Researcher: A loop tryptophan, next to an arginine, stands out in this site on 3-mercaptopyruvate sulfurtransferase SseA from Bacillales. The binder is a nanobody, numbered sequentially rather than by an antibody scheme.

Target: MQDVQQASASGSVVLIDSRYARRYAGLEEPIDAKAGHIPGAVNYFWKDVLNADGRWSGVDALEERFVKLGKDDAIIVYCGSGVSACPNVIALEEAGYTNVKLYSGSWSDWISYEENAVAIGNAEAHKDV

Starting binder: EVQLVESGGGLVQAGGSLRLSCAASGSSVKNQLNGWYRQAPGKQRVVVASIYGNGDQHYSNSVKGRFTISRDNAKNTVYLQMNSLKPEDTAVYYCWLINESDRAYWGQGTQVTVSS

Folding the sequences together gives this model.
Amino acid sequence: MQDVQQASASGSVVLIDSRYARRYAGLEEPIDAKAGHIPGAVNYFWKDVLNADGRWSGVDALEERFVKLGKDDAIIVYCGSGVSACPNVIALEEAGYTNVKLYSGSWSDWISYEENAVAIGNAEAHKDV
Amino acid sequence: EVQLVESGGGLVQAGGSLRLSCAASGSSVKNQLNGWYRQAPGKQRVVVASIYGNGDQHYSNSVKGRFTISRDNAKNTVYLQMNSLKPEDTAVYYCWLINESDRAYWGQGTQVTVSS
């Protein structure tokens, strides 16, 4: 959790929110007490590791998906409870990203602390241009 | 009610093998996204492996070539065959399931201890 607080405050580590875009944006939250995302996080929905055929995407497609991230970037991946982030971690490793960690507590842990800020908005508002 | 129950953990010497089982109830494992993660006390959770609805298997770099994930739809069970075990594989292993409605479930875990 402390590494995630530093990443959110500094912007020096890539934070990936693996949840459905409407939860990320703060438009719906069927599970947790607060809607939104960790400030500074970018949204990569975990299900998009699969292609249209329902198969895991090939390496070229995964590299294209993550193309805006530097291969040497420090990356922390989270979701709601630390499970649906797992597909993104594996996909990032397959695409050649070597410094990938899981925030196992994820959104449910983040919002349990009063001092942790929340952000809202769609994925385009947080993507690098 | 979805429940996942892991079994097959235990103590094994380095270089040995174990097969973990994850019996599911309340949801079919068929055509779902299943997997394993592990966590040692005071350590971060480590992703291990995933298996998908069509049976495609994917592994974290730390276990490739040593671990094999599989699924038996008739028994509604997911397996993790762990070979060439190392002390750093020591952890509680949790199986997980993510359904079509983006809901995630995980079990109580099974302890694996690899002695040097």

How do they meet?

Modeller: That tryptophan, target Trp56, faces the binder's CDR2 loop. CDR3 and framework residues cover a hydrophobic patch including target Trp46, Val83 and Pro87. Every structure, gain, loss and tie here is computed rather than measured. Each step makes substitutions in the best binder so far, the reference, and is compared with it.

Researcher: What does Ser50→Gly/Ile98→Leu do?

Modeller: It ranks about level, so the reference stays. In CDR3, leucine covers the same target residues as its isomer: Trp46, Val83, Ser84 and Pro87. Position 50 in CDR2 grazes target Ile90 either way. Binder Asp102 trades a hydrogen bond to target Trp46 for a salt bridge with target Lys47.

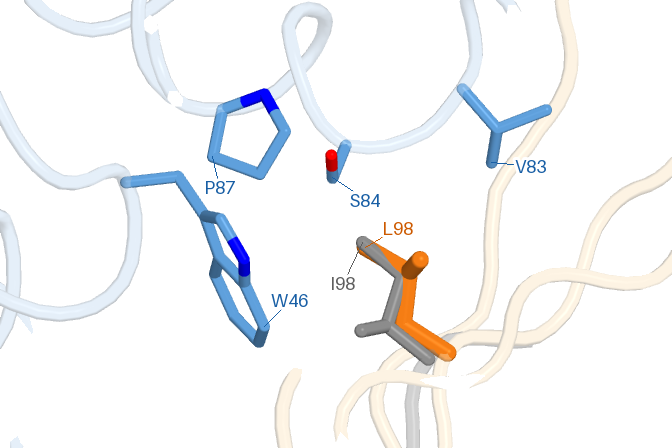
Ile98→Leu, old side chain gray and new orange, with target Trp46, Val83, Ser84 and Pro87 in blue. Each close-up shows one of several predicted models, with close polar atoms joined by dashes; some don't hold up in repeat predictions, and the text doesn't count them.

Researcher: And Ser50→Gly/Tyr52→Thr/Asp56→Ser, all in CDR2?

Modeller: That ranks better and becomes the reference. Tyr52's contact with target Leu50 and Asp56's salt bridge with target Arg55 go. Instead, both new side chains lie against target Arg55 and Trp56, Thr52 hydrogen-bonds to the target's Gly54 backbone, and Ser56's backbone bonds to Trp56. Smaller residues may let the loops approach, though no single substitution can take the credit.

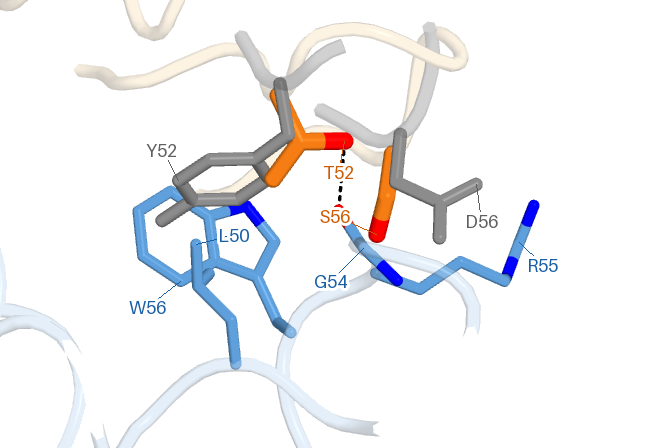
Tyr52→Thr/Asp56→Ser with target Leu50, Gly54, Arg55 and Trp56.

Researcher: What about Gly50→Asn/His58→Asp/Ile98→Ala?

Modeller: It ranks far worse, with no reliable binding arrangement to inspect. Binder His58 hydrogen-bonds to target Glu94 in the reference, so aspartate might be repelled there, while alanine probably underfills the hydrophobic patch.

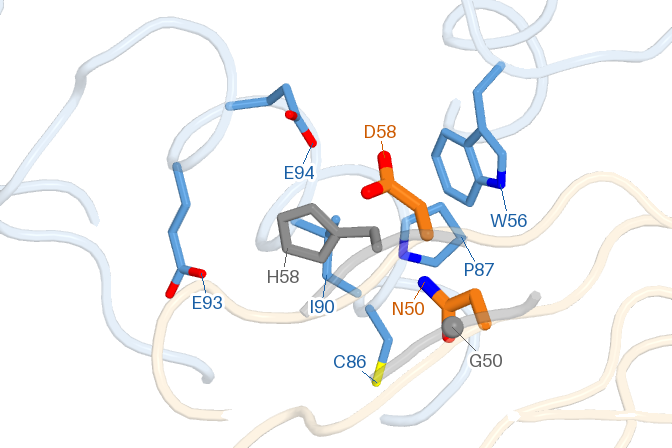
His58→Asp/Gly50→Asn with target Trp56, Ile90 and Glu94.

Researcher: How does Gly53→Ala/Ala104→Lys fare?

Modeller: It comes out far behind in the prediction. Ala53 loses glycine's light touch on target Gly54, and binder Thr52 loses its hydrogen bond. In CDR3, Lys104 still meets target Val83, but a charge may suit that nonpolar neighbour poorly.

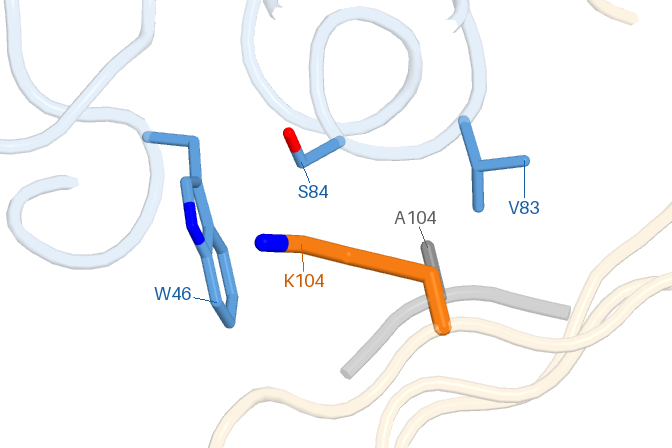
Ala104→Lys with target Trp46, Val83 and Ser84.

Researcher: And Gly50→Ser/Thr52→Ser/Asp102→Glu?

Modeller: This step is computed to be strongly unfavorable, and the binder cannot be placed with confidence. It removes a methyl group beside target Arg55 and Trp56 and lengthens the acid paired with target Lys47, but the cause is unresolved.

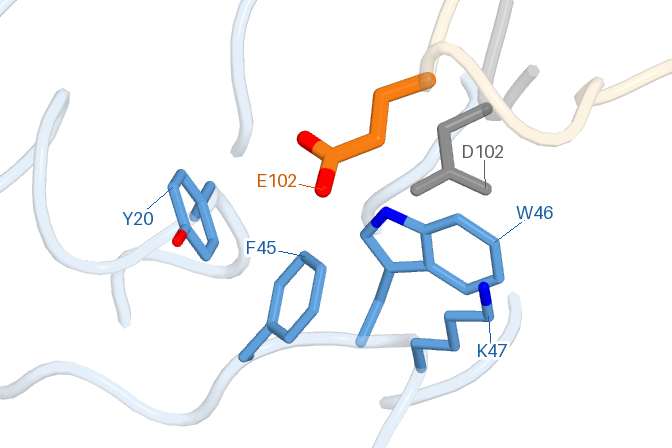
Asp102→Glu with target Tyr20, Phe45, Trp46 and Lys47.

Researcher: What happens with Ser56→Phe/Leu97→Phe?

Modeller: It is predicted to destabilize the complex greatly. Phe56 only brushes target Trp56, where serine packs and bonds, and CDR2 loses its hydrogen bonds to target Asp53 and Gly54. The ring may be too bulky there. In CDR3, Phe97 makes no lasting contact.

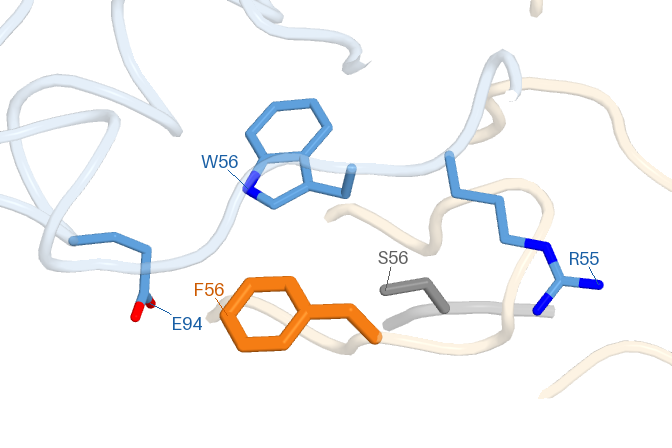
Ser56→Phe with target Arg55, Trp56 and Glu94.

Researcher: And Asn54→Asp/Leu97→Ile/Tyr105→Lys?

Modeller: It ranks worse. Asp54 exchanges a hydrogen bond to the target's Asp53 backbone for a salt bridge with target Arg55, while binder Thr52 lets go of target Gly54 and Arg55. Both CDR3 positions still just skim target Val83.

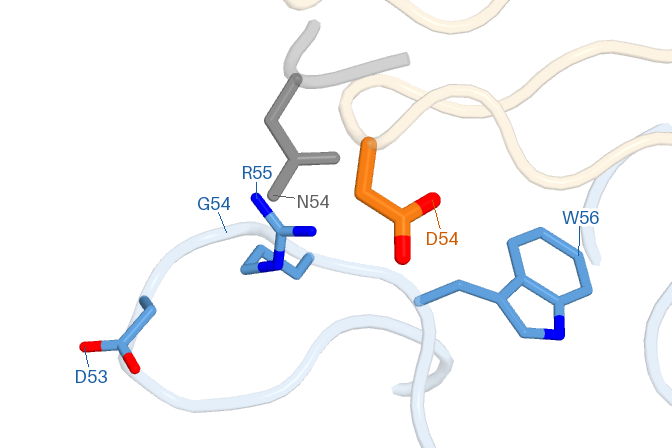
Asn54→Asp with target Asp53, Gly54, Arg55 and Trp56.

Researcher: What of Ile51→Pro/Gln57→Asn/Asp102→Glu?

Modeller: That is expected to hurt. Pro51 gains packing against target Trp56 and Glu102 against target Phe45, but Asn57 has no stable contact and the salt bridge to target Lys47 goes. In CDR1, Leu33 also leaves target Trp56 and Pro87. These losses may outweigh the gains.

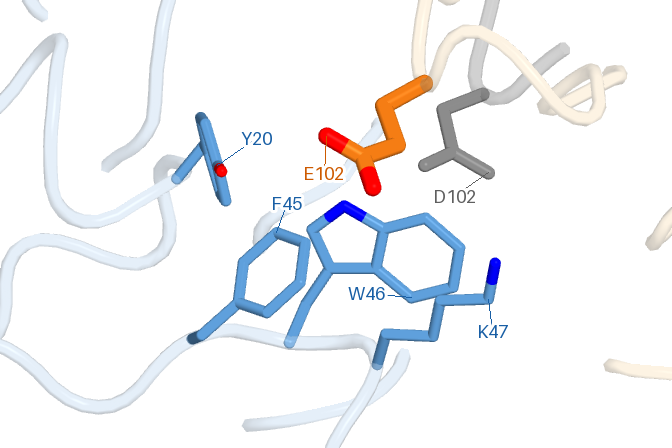
Asp102→Glu with target Phe45, Trp46 and Lys47.

Researcher: And Gly53→Glu/Ile98→Val?

Modeller: It ranks far worse and yields no trustworthy structure. Valine offers the hydrophobic patch one carbon fewer, and replacing glycine may strain the CDR2 turn, as it might with alanine earlier. Both are inferences.

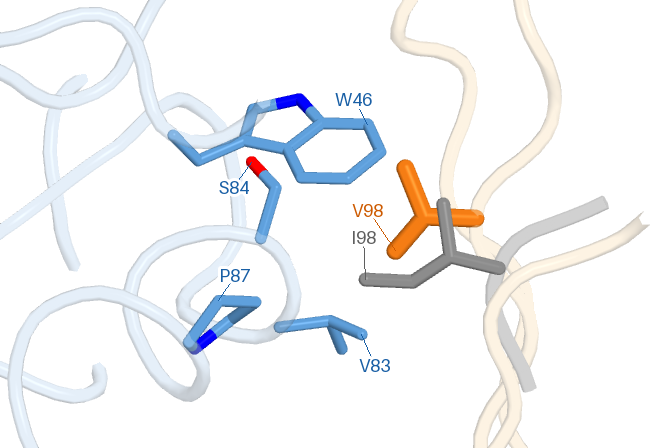
Ile98→Val with target Trp46, Val83, Ser84 and Pro87.

Researcher: How about Asn54→Asp/Ile98→Phe/Ala104→Glu?

Modeller: The prediction puts it behind. Phe98 keeps isoleucine's partners, Asp54 pairs with target Arg55, and Glu104 swaps packing on target Val83 for hydrogen bonds to target Ser81 and Ser84. However, binder Thr52 and Ser56 lose contact with Arg55, and the new bonds may not repay stripping water from a carboxylate.

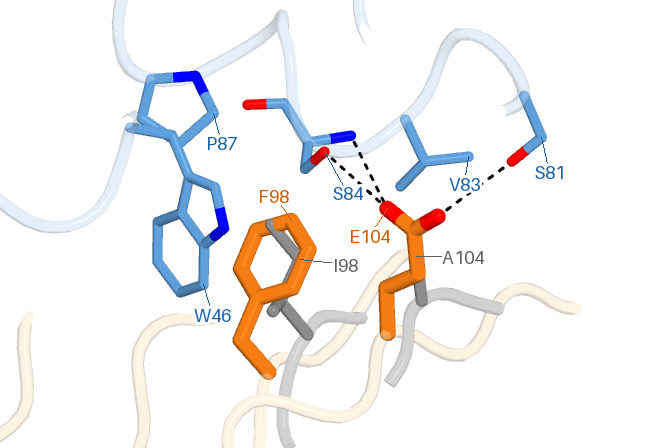
Ile98→Phe/Ala104→Glu with target Trp46, Ser81, Val83 and Ser84.

Researcher: And Asn54→Leu/Asp102→Glu?

Modeller: It is computed to be unfavorable. Leucine's side chain cannot replace asparagine's hydrogen bond to target Asp53 and merely grazes that loop. Glu102 again reaches target Phe45 while giving up the salt bridge with target Lys47.

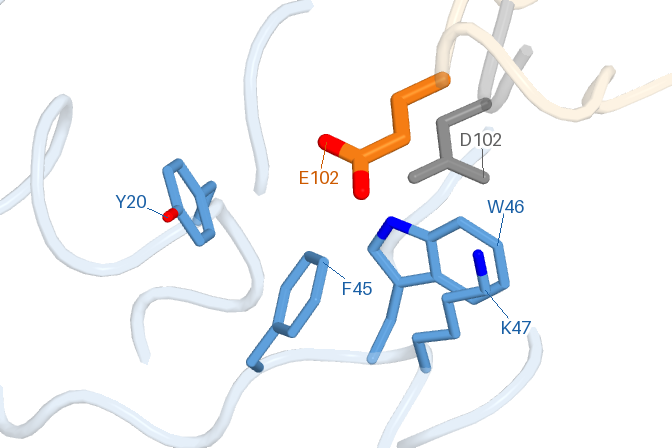
Asp102→Glu beside target Tyr20, Phe45, Trp46 and Lys47.

Researcher: What does Leu33→Met/Leu97→Ile/Ile98→Trp do?

Modeller: It ranks far worse, leaving the binder's placement uncertain. In the reference, binder positions 33 and 98 share target Trp46 and Pro87, so a large indole might overcrowd that space.

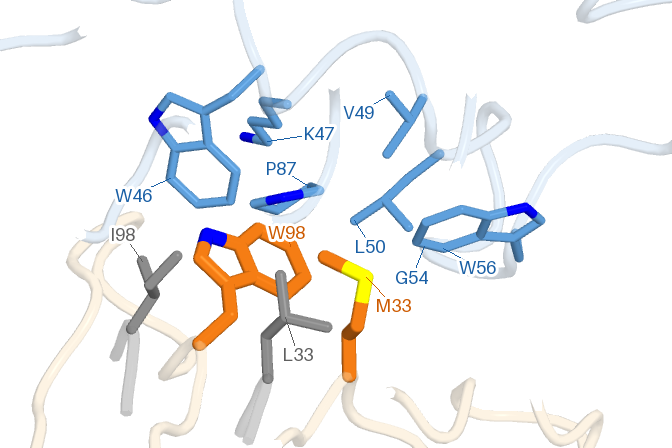
Ile98→Trp/Leu33→Met with target Trp46, Leu50, Trp56 and Pro87.

Researcher: And Asn54→Asp/Ile98→Leu/Glu100→Leu?

Modeller: It comes out ahead in the prediction and becomes the reference. Where Glu100 hardly reaches target Lys47, Leu100 rests against it and hydrogen-bonds to it through the backbone; lysine's hydrocarbon stem can suit a nonpolar partner. Leu98 keeps the patch, Asp54 pairs with target Arg55, and binder Asp102 regains target Phe45 and its bond to target Trp46. Leu100 is the only untried ingredient, but is not isolated. Binder Thr52 loses its hydrogen bond here too, so that loss alone cannot explain earlier setbacks.

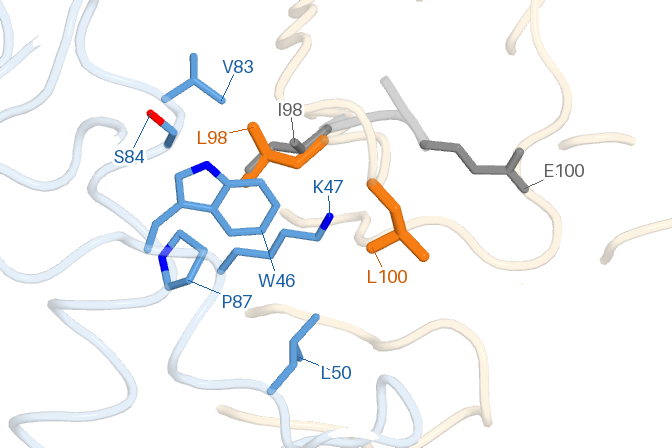
Ile98→Leu/Glu100→Leu with target Trp46, Lys47, Val83 and Pro87.

Researcher: What about Tyr59→Trp/Asp102→Glu?

Modeller: It is expected to hurt. Position 59 in CDR2 stays marginal. Glu102 lies against target Phe45, Trp46 and Lys47 but lacks aspartate's hydrogen bond to Trp46, and binder Leu100 loses its packing. The extra methylene may misplace the carboxylate.

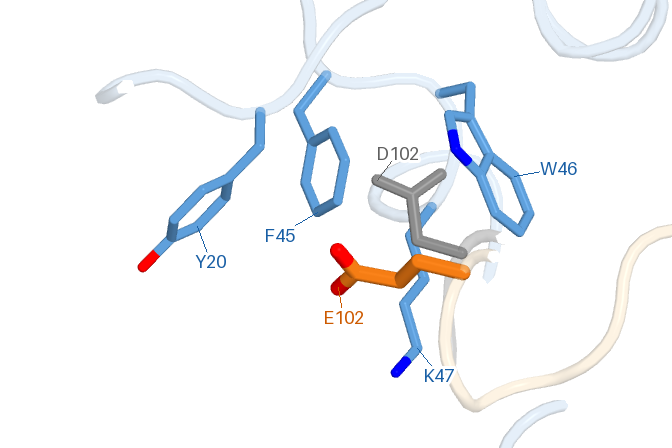
Asp102→Glu near target Phe45, Trp46 and Lys47.

Researcher: And His58→Lys/Leu98→Tyr/Leu100→Trp?

Modeller: That is predicted to be strongly destabilizing, with no dependable model of the complex. Two aromatics may crowd the surface around target Trp46 and Lys47, though lysine replacing the histidine beside target Trp56 could also contribute.

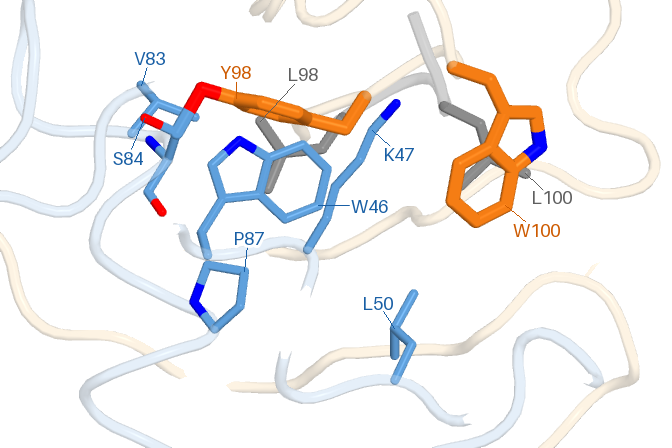
Leu98→Tyr/Leu100→Trp with target Trp46, Lys47, Val83 and Pro87.

Researcher: How does Leu33→Met/His58→Leu fare?

Modeller: It ranks better and is carried forward as the reference. Flexible Met33 keeps target Trp46 and Leu50 and adds target Trp56 and Pro87. Leu58 gives up the hydrogen bond to target Glu94 but adds target Ile90. Binder Gly50 gains a backbone bond to Trp56, and Thr52 recovers its bond. Fuller hydrophobic packing around Trp56 is a plausible reason.

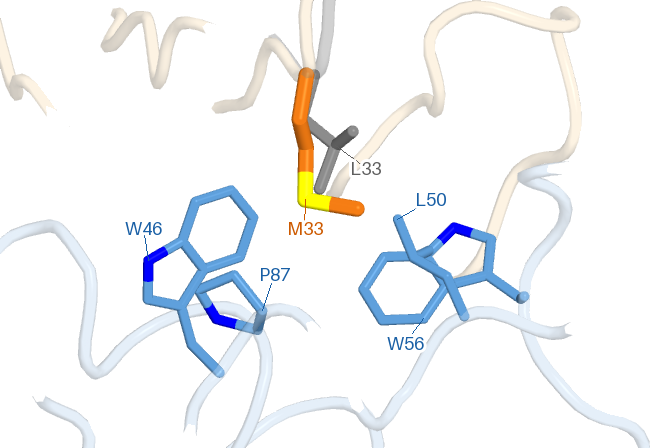
Leu33→Met with target Trp46, Leu50, Trp56 and Pro87.

Researcher: And Lys30→Ser/Met33→Val/Gln57→Thr?

Modeller: It is computed to be roughly neutral, so the reference stands. Val33 keeps both target tryptophans but loses target Leu50 and Pro87, suggesting those two contacts are dispensable here. Binder positions 30 and 57 have little or no contact either way.

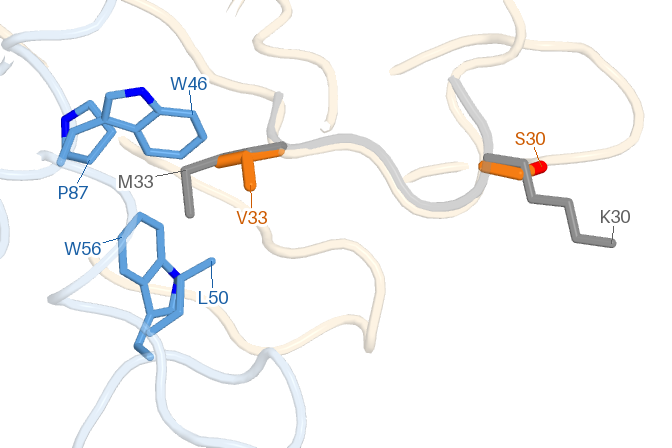
Met33→Val/Lys30→Ser with target Trp46, Leu50, Trp56 and Pro87.

Researcher: What of Leu100→Phe/Ser101→Thr/Tyr105→Gly?

Modeller: It ranks worse, and the direct contacts hardly explain why. Phe100 keeps the backbone bond to target Lys47, and the other two positions are peripheral. Elsewhere, binder Arg45 loses its bond to target Gly82 and binder Asp102 leaves target Phe45, perhaps because CDR3 shifts.

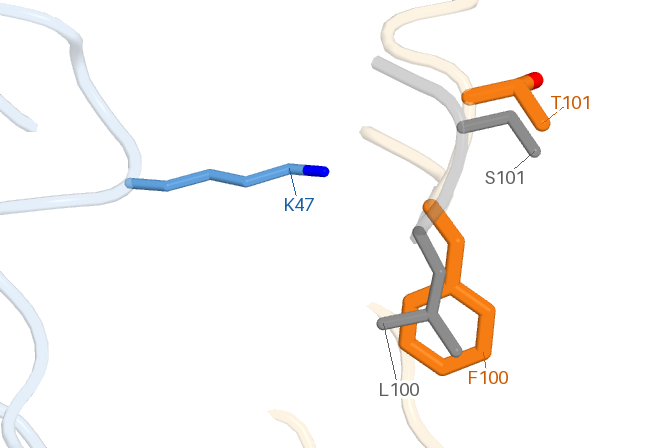
Leu100→Phe/Ser101→Thr with target Lys47.

Researcher: Which design is best overall?

Modeller: The one carrying Leu33→Met/Ser50→Gly/Tyr52→Thr/Asn54→Asp/Asp56→Ser/His58→Leu/Ile98→Leu/Glu100→Leu. It ranks far better than the start, with a confidently predicted interface.

Final binder: EVQLVESGGGLVQAGGSLRLSCAASGSSVKNQMNGWYRQAPGKQRVVVAGITGDGSQLYSNSVKGRFTISRDNAKNTVYLQMNSLKPEDTAVYYCWLLNLSDRAYWGQGTQVTVSS

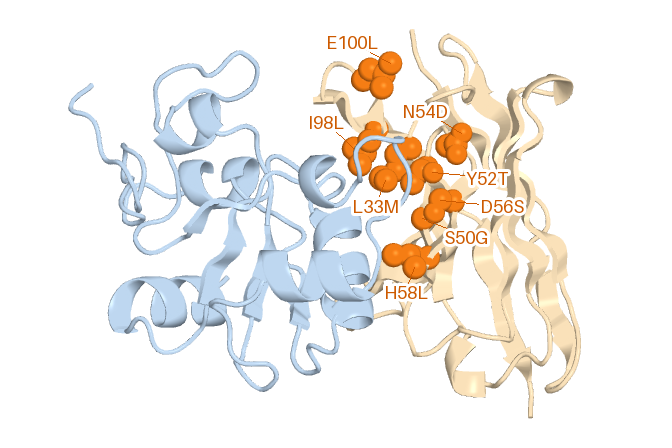
The whole complex, target pale blue and binder pale orange, with side chains that differ from the start as orange spheres.

Researcher: So what does this target want from a binder?

Modeller: Substitutions always come in groups here, so individual preferences are inferred. The predictions favor a compact CDR2 against the target loop from Gly54 to Trp56: Gly50, Thr52 and Ser56 for hydrogen bonds, Gly53 retained, and Asp54 opposite target Arg55, although that salt bridge does not ensure a gain.

They also favor nonpolar, nonaromatic side chains on the binder: methionine or valine at 33 against the two target tryptophans, leucine at 58 and 100, and leucine or isoleucine at 98. Binder Asp102 bonds to target Trp46, while the unchanged binder residues Arg45, Val47, Trp96, Ala104 and Trp106 cover the target stretch from Ser81 to Ile90.

The substitutions to avoid are those seen only in steps that rank worse, notably smaller or aromatic residues at 98, glutamate at 102, a charge at 58 or 104, phenylalanine at 56, and replacements for Gly53.